Interviewer: The starting design is an antibody Fv against general stress protein CsbD.

The target sequence is: MASFTLTPETWTKVKIKFLRKYRDLAKENLSFVPGQEDQLVEQLMSLVKRNREYVEFTIKKALADPDGNRL

The starting heavy and light chains are: VH: QVQLVQSGAEVKKPGASVKVSCKAFGYTFTNFGMHWVRQAPGQGLEWVGWIIPGNGNTRYAQKFQGRVTMTRDTSISTAYMELSRLRSDDTAVYYCARYWFSSSGSLKAYWGQGTMVTVSS VL: DIQMTQSPSSVSASVGDRVTIACQASQSISSYLNWYQQRPGKAPQLLIYKASNLQSGVPSRFSGSGSGTDFTLTINSLQPEDFATYYCQQYYSIPLTFGGGTKLEIK

Folding the sequences together gives this model.
Amino acid sequence: MASFTLTPETWTKVKIKFLRKYRDLAKENLSFVPGQEDQLVEQLMSLVKRNREYVEFTIKKALADPDGNRL
Amino acid sequence: QVQLVQSGAEVKKPGASVKVSCKAFGYTFTNFGMHWVRQAPGQGLEWVGWIIPGNGNTRYAQKFQGRVTMTRDTSISTAYMELSRLRSDDTAVYYCARYWFSSSGSLKAYWGQGTMVTVSS
Amino acid sequence: DIQMTQSPSSVSASVGDRVTIACQASQSISSYLNWYQQRPGKAPQLLIYKASNLQSGVPSRFSGSGSGTDFTLTINSLQPEDFATYYCQQYYSIPLTFGGGTKLEIK
């Protein structure tokens, strides 16, 4: 559903994919705390100006293909 | 126990500013977003904005953009909301809230007790 | 902005009754909806998150349902302590917005 789990390693790969699409994120101080994936979602909603469903599914899609180049 | 304790009631004149504080207890302050919500007397709830305490990032409702500033001091686990150029229709109770959920079910929304701000000439 | 419309604005009911409160979003919010209870003079408290999940410590007589645009809070077997105002709130997109509230009065 809405839930997913990130490790520091999978977050690193997901972050790279976000930076490729949203290059202005490189200027932002994104933070991720394991177990607090909802806080990360809210940060990304604010920074990419998308709804929660988009951000959650985008992360889940990136997790399904962590070594791919695209969101 | 998680608790949010807000600063006391304020009476202000139009044109002034107010800064409300919200001190967090019982959890790691930087792990959760902090929301601000207000309620005018006899009215419903209105979202003012949020701050991500870990990095200070903020987002404000458009209505308050340019008049509100949300900050935090992580060394004392305290969030602040400052509203400037006050008008009589800013009279409200202002709440801080850590409302958050987890699909694993252990997290709760917590609200401060509210801070009454009265703006009158 | 997503507008949240609650109905009814108030309801009177007796202890033991089943009460249903509706909340409608102006566009789909999937299931990203919370329900809050606010007793007079108190801060709101979370009852239901993500449309249908009961918050820890909330009595099982409360339930939520719906997705998309139409949502319902149901209180089975109303108790005297349920006298309060109830708000829905979407967290699908910024800005977060609340319904206008439903005041529940006990006969």

How does the antibody sit?

Designer: Its heavy loops lie against the target helix carrying Gln39, Glu42, Gln43 and Ser46, and the loop before it. The light chain meets target Met45 and Ser46, along with Asn51, Arg52, Glu53 and Glu56. Numbering runs sequentially along each chain. Every structure and effect on binding here is computed, not measured.

Interviewer: Evaluate the effect of heavy Y99F on affinity.

Designer: Heavy Tyr99, in CDR-H3, has no stable contact with the target. The swap has no discernible effect on predicted affinity. Phenylalanine makes no lasting contact either, so the hydroxyl seems unimportant. Tyrosine stays.

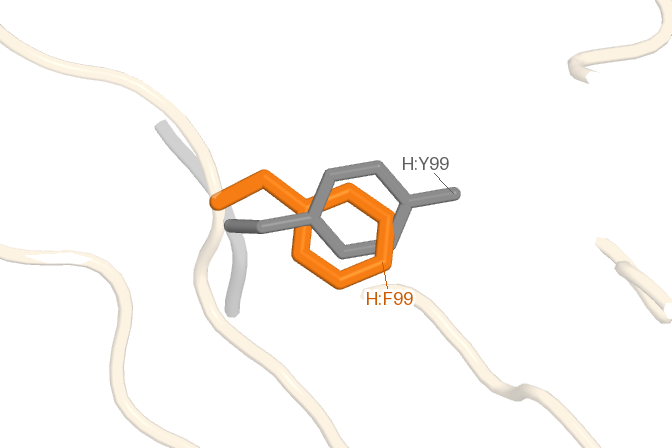
Heavy Y99F has its old side chain in gray and its new one in orange; target residues, blue in other close-ups, are too distant to draw. Here and below, any dashes link polar atoms that lie close in one sampled model; the text counts only contacts that most of the models share.

Interviewer: Does heavy N55H favour or disfavour binding?

Designer: Heavy Asn55, in CDR-H2, rests against target Asn29 and hydrogen-bonds to its backbone and to Gln43. The swap is predicted to do neither. Histidine gives up those bonds but lies against target Asn29 and Leu47, which may compensate. Asparagine stays.

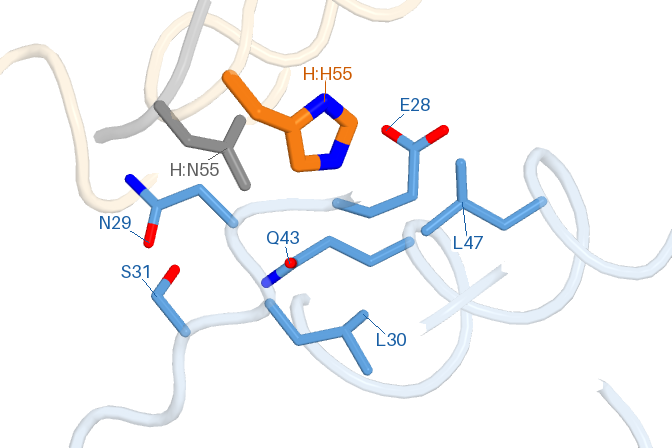
Heavy N55H is shown with target Asn29, Ser31, Gln43 and Leu47.

Interviewer: Suppose light L96Y goes in. What happens to binding?

Designer: Light Leu96, in CDR-L3, makes no consistent target contact. Predicted binding increases greatly, and this becomes the best design so far. Tyrosine presses against target Glu42 and hydrogen-bonds to both Glu42 and Arg52. Its longer, hydroxyl-tipped side chain probably reaches charged groups that leucine cannot engage.

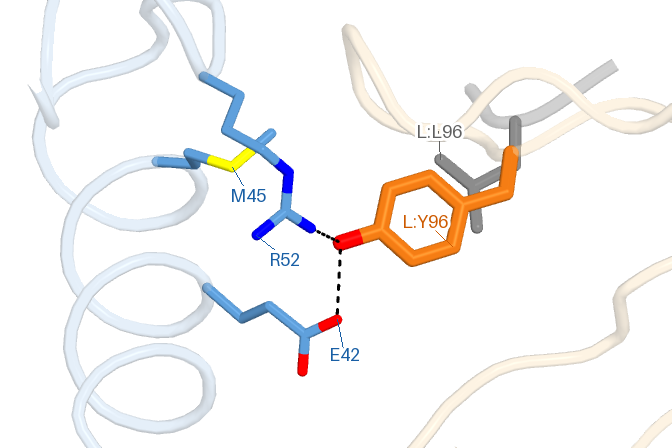
Light L96Y is shown with target Glu42, Met45 and Arg52.

Interviewer: Does heavy L107Y strengthen the hold on the target?

Designer: Heavy Leu107, in CDR-H3, has no regular partner on the target. No, modelled binding stays roughly where it was. Tyrosine finds no partner either, and the swap is left out.

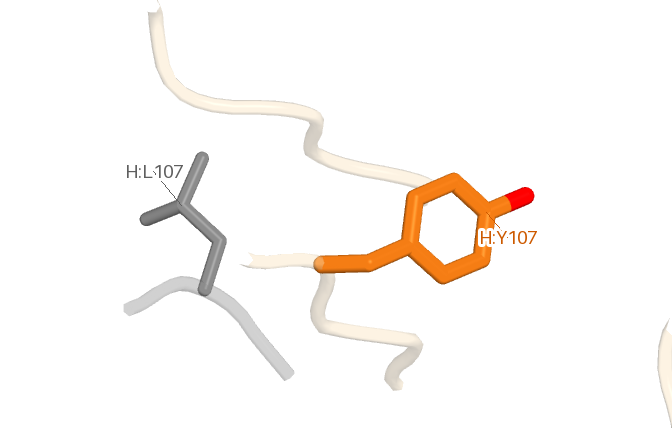
Heavy L107Y is shown with the old binder laid onto the new pose and no target residue near enough to draw.

Interviewer: Do heavy F101Y, heavy S103N and light Y96W together push affinity up or down?

Designer: In CDR-H3, Phe101 rests on target Asp38 and Arg52, while Ser103 grazes target Ala2 and Ser3. Light Tyr96 bonds to target Glu42 and Arg52. Predicted affinity goes sharply down, and the variant is dropped. It has no reliable placement, so new contacts cannot be read. Losing the light Tyr96 hydroxyl is a plausible cause, but the swaps cannot be separated.

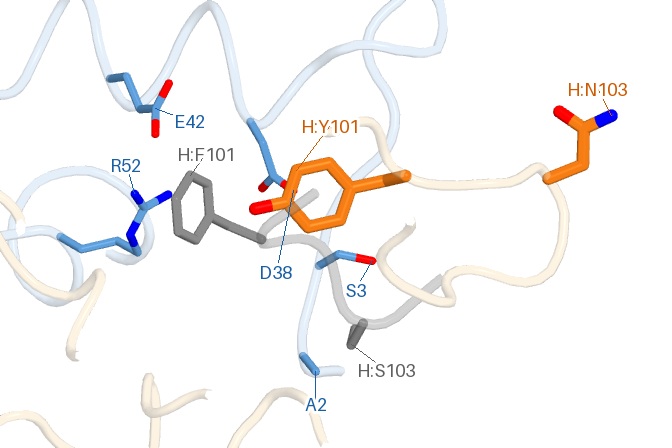
Heavy F101Y and S103N are laid onto the earlier design's pose, beside target Ala2, Ser3, Asp38, Glu42 and Arg52.

Interviewer: How does light Y32R affect affinity?

Designer: Light Tyr32, in CDR-L1, lies across target Arg52, Glu53 and Glu56 and hydrogen-bonds to Glu56. Computed affinity decreases greatly, so tyrosine stays. The variant's pose is uncertain. Two nearby glutamates might seem to invite arginine, but the swap probably sacrifices the ring's broad contact and puts a positive charge beside target Arg52.

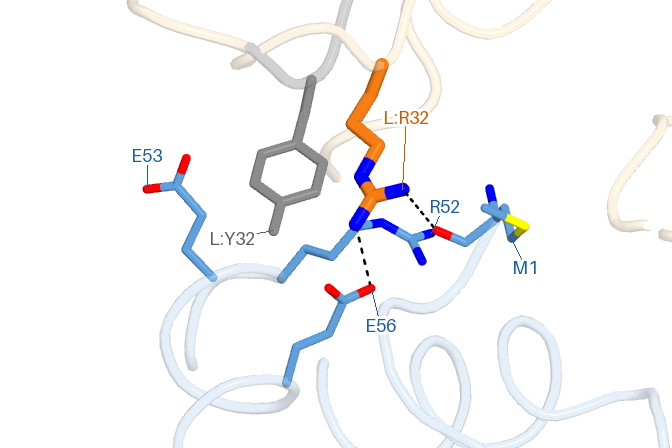
Light Y32R is shown with target Met1, Arg52, Glu53 and Glu56.

Interviewer: Comment on whether heavy N31P, N55R and F101E together favour binding.

Designer: Heavy Asn31, in CDR-H1, skims target Val33, Gln36 and Gln39. Heavy Asn55 touches target Ser31 and bonds to Gln43 and the Asn29 backbone, and heavy Phe101 meets target Asp38 and Arg52. The combination strongly disfavours predicted binding and is dropped. No trustworthy pose emerges. Glutamate could repel target Asp38, proline could distort its loop, or arginine could crowd its site.

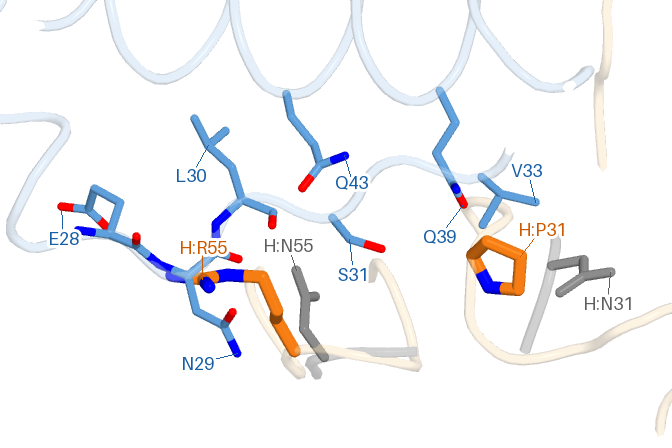
Heavy N55R and N31P are laid onto the earlier design's pose, near target Asn29, Ser31, Val33, Gln39 and Gln43.

Interviewer: What happens to binding with heavy L107S?

Designer: Heavy Leu107 still lacks a stable target contact. Predicted binding stays put, and leucine remains. Serine also makes no steady contact, though a few contacts shift elsewhere. With larger and smaller residues both tolerated, this position seems to contribute little by itself.

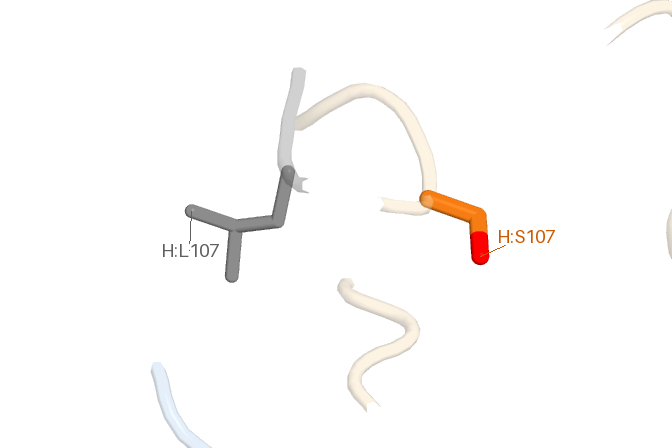
Heavy L107S is shown with the old binder laid onto the new pose and no target residue within drawing range.

Interviewer: Do heavy W50Q, I52Q and S103Y strengthen the hold?

Designer: In CDR-H2, Trp50 covers target Glu42 and Gln43, and Ile52 sits on target Gln39 and Gln43. Heavy Ser103 only brushes target Ala2 and Ser3. No, modelled binding gets weaker, and none is kept. Heavy Tyr103 spreads over target Ser3, Phe4, Glu37, Asp38 and Val41 and bonds to Glu56, while heavy Gln52 bonds to target Gln39. However, heavy Gln50 has no steady contact and heavy Asn55 loses its bonds. The new contacts apparently cannot make up for a loosened CDR-H2.

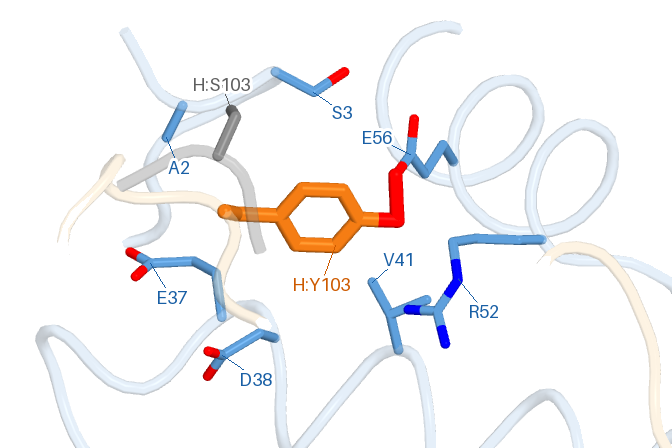
Heavy S103Y is shown with target Ser3, Glu37, Asp38, Val41 and Glu56, the old binder laid onto the new pose.

Interviewer: I'd welcome your opinion on whether light Y92D pushes affinity up or down.

Designer: Light Tyr92, in CDR-L3, touches and hydrogen-bonds to target Asn51, and its backbone bonds to that of target Arg52. Up, by the prediction, so the swap joins light L96Y in the best design so far. Aspartate keeps those contacts and adds a bond to the backbone of target Glu53. A short carboxylate suits exposed backbone amides at the start of a helix, which may be the reason.

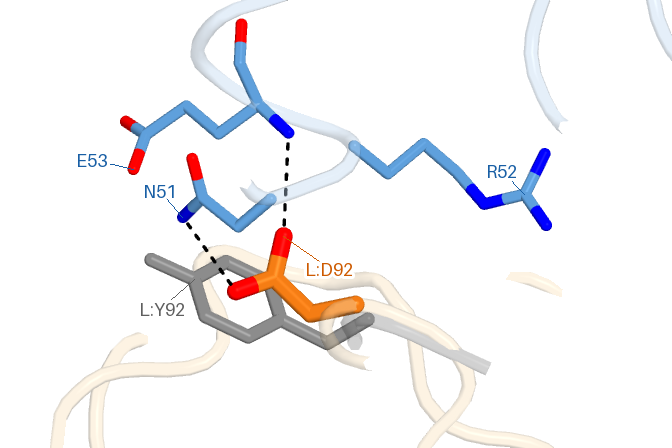
Light Y92D is shown with target Asn51, Arg52 and Glu53.

Interviewer: Evaluate heavy F101H.

Designer: Heavy Phe101 now rests on target Asp38. There is no discernible change in computed affinity, so phenylalanine stays. Histidine keeps that contact and adds a hydrogen bond to target Gln36, which may be worth little more than the bonds to water it replaces.

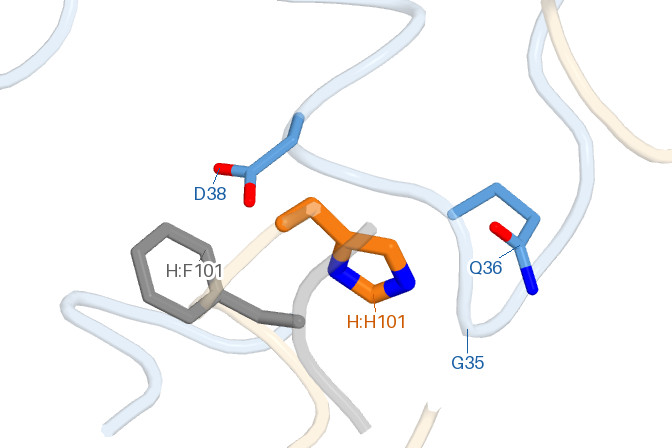
Heavy F101H is shown with target Gly35, Gln36 and Asp38.

Interviewer: Do heavy H35K, N55R and F101H together favour or disfavour binding?

Designer: Heavy His35, in CDR-H1, just reaches target Glu42. Heavy Asn55 bonds to target Ser31, Gln43 and the Asn29 backbone, and heavy Phe101 lies on target Asp38. They disfavour predicted binding and are dropped. Arginine holds on to target Asn29 but loses the other bonds, lysine finds no stable partner, and histidine only grazes target Gly35 and Gln36. Since F101H alone is neutral, suspicion falls on the two positive residues or on the combination.

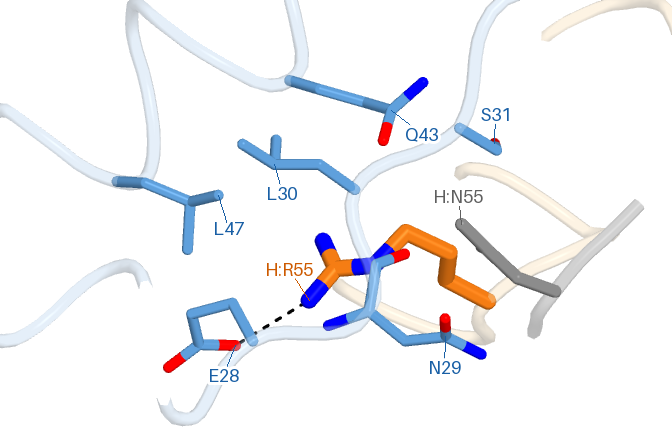
Heavy N55R is shown with target Asn29, Ser31, Gln43 and Leu47.

Interviewer: If light D92T is introduced, what happens?

Designer: Light Asp92 engages target Asn51 and the backbones of Arg52 and Glu53. Predicted binding decreases steeply, so aspartate stays. Threonine keeps only the backbone bond with target Arg52, and nearby light Ile94 comes off target Met45 and Ser46. Both tyrosine and aspartate hold target Asn51, so losing it may help explain the size of the drop.

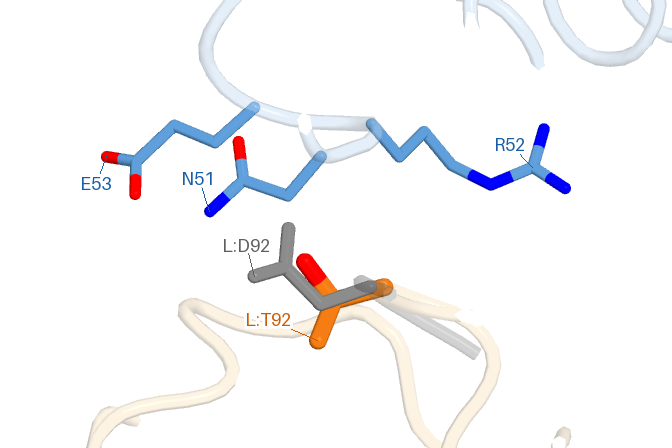
Light D92T is shown with target Asn51, Arg52 and Glu53.

Interviewer: Does heavy I52Q alone strengthen the hold?

Designer: Heavy Ile52 sits against target Gln39 and Gln43. No, binding is expected to weaken, and isoleucine stays. Glutamine keeps only the Gln43 contact, and neighbouring heavy Asn55 and Asn57 lose bonds to target Ser31 and Asn29, respectively. A nonpolar side chain may seat this loop better, even against polar residues.

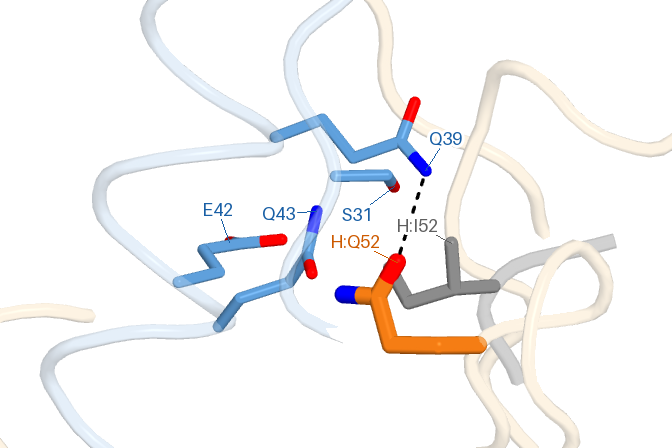
Heavy I52Q is shown with target Ser31, Gln39, Glu42 and Gln43.

Interviewer: Would heavy I52F move affinity up or down?

Designer: It replaces the same isoleucine on target Gln39 and Gln43. Neither direction, the prediction suggests, so it is not adopted here. The ring lies against target Ser31 and Gln43, while nearby hydrogen bonds are both gained and lost. That fits a position that accepts nonpolar bulk in different shapes.

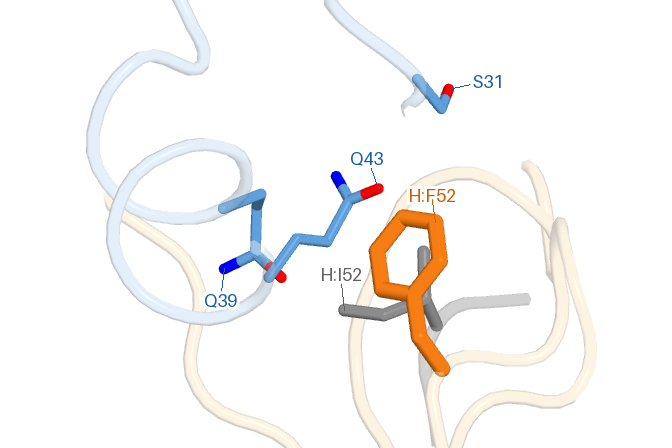
Heavy I52F is shown with target Ser31, Gln39 and Gln43.

Interviewer: Evaluate heavy I52F, N57L and L107Y together.

Designer: Heavy Ile52 touches target Gln39 and Gln43, heavy Asn57 in CDR-H2 bonds to the target Asn29 backbone, and heavy Leu107 has no steady partner. Predicted affinity increases, and all three are kept. Heavy Phe52 meets target Ser31 and Gln43, heavy Leu57 nestles against target Glu28, Gln43 and Leu47, and heavy Tyr107 brushes target Met1. The leucine's nonpolar contact is a plausible contributor, since the other swaps are neutral singly. But N57L never appears alone, so the credit belongs to the set.

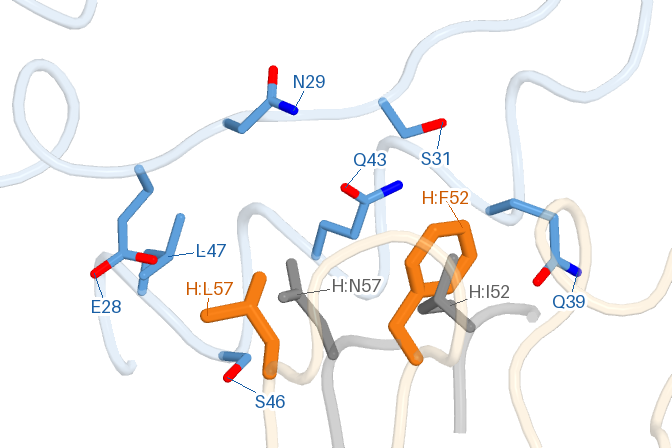
Heavy N57L and I52F are shown with target Glu28, Asn29, Ser31, Gln43 and Leu47.

Interviewer: Which design comes out best overall?

Designer: The one carrying light L96Y and Y92D with heavy I52F, N57L and L107Y. It is predicted to bind far better than the start, with a confidently modelled interface.

Its sequence is: VH: QVQLVQSGAEVKKPGASVKVSCKAFGYTFTNFGMHWVRQAPGQGLEWVGWIFPGNGLTRYAQKFQGRVTMTRDTSISTAYMELSRLRSDDTAVYYCARYWFSSSGSYKAYWGQGTMVTVSS VL: DIQMTQSPSSVSASVGDRVTIACQASQSISSYLNWYQQRPGKAPQLLIYKASNLQSGVPSRFSGSGSGTDFTLTINSLQPEDFATYYCQQYDSIPYTFGGGTKLEIK

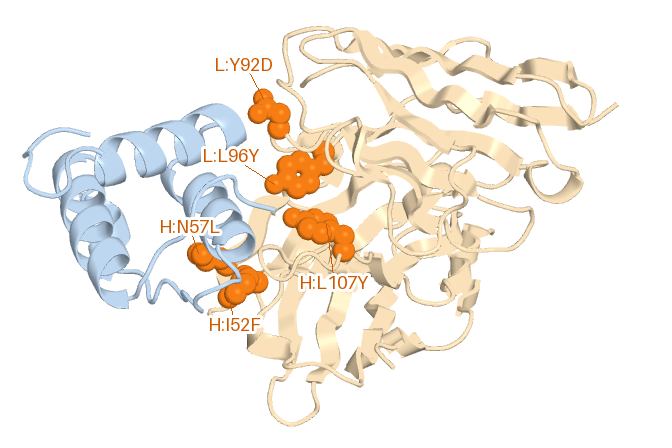
The whole final complex shows the target in pale blue and the binder in pale orange, with side chains that differ from the start as orange spheres.

Interviewer: What does this target want from a binder?

Designer: On the light chain, the predictions favour a tyrosine at 96 bridging target Glu42 and Arg52, and another at 32 lying across target Arg52, Glu53 and Glu56. At 92 they favour aspartate, which holds target Asn51 and the adjoining backbone despite the like charge of Glu53 nearby.

On the heavy chain, they favour nonpolar bulk around target Gln43: isoleucine or phenylalanine at 52 and, on evidence from combined swaps only, Trp50 and Leu57. Heavy Asn55 supplies hydrogen bonds, though histidine does about as well, and the backbones of heavy Gly33 and Trp100 hold target Gln39. The single swaps at heavy 99, 101 and 107 change little.

The predictions argue against arginine at light 32, threonine at light 92 and glutamine at heavy 52. Tryptophan at light 96, proline at heavy 31, glutamine at heavy 50 and new charges at heavy 35, 55 or 101 also deserve caution, though each appears only alongside other swaps.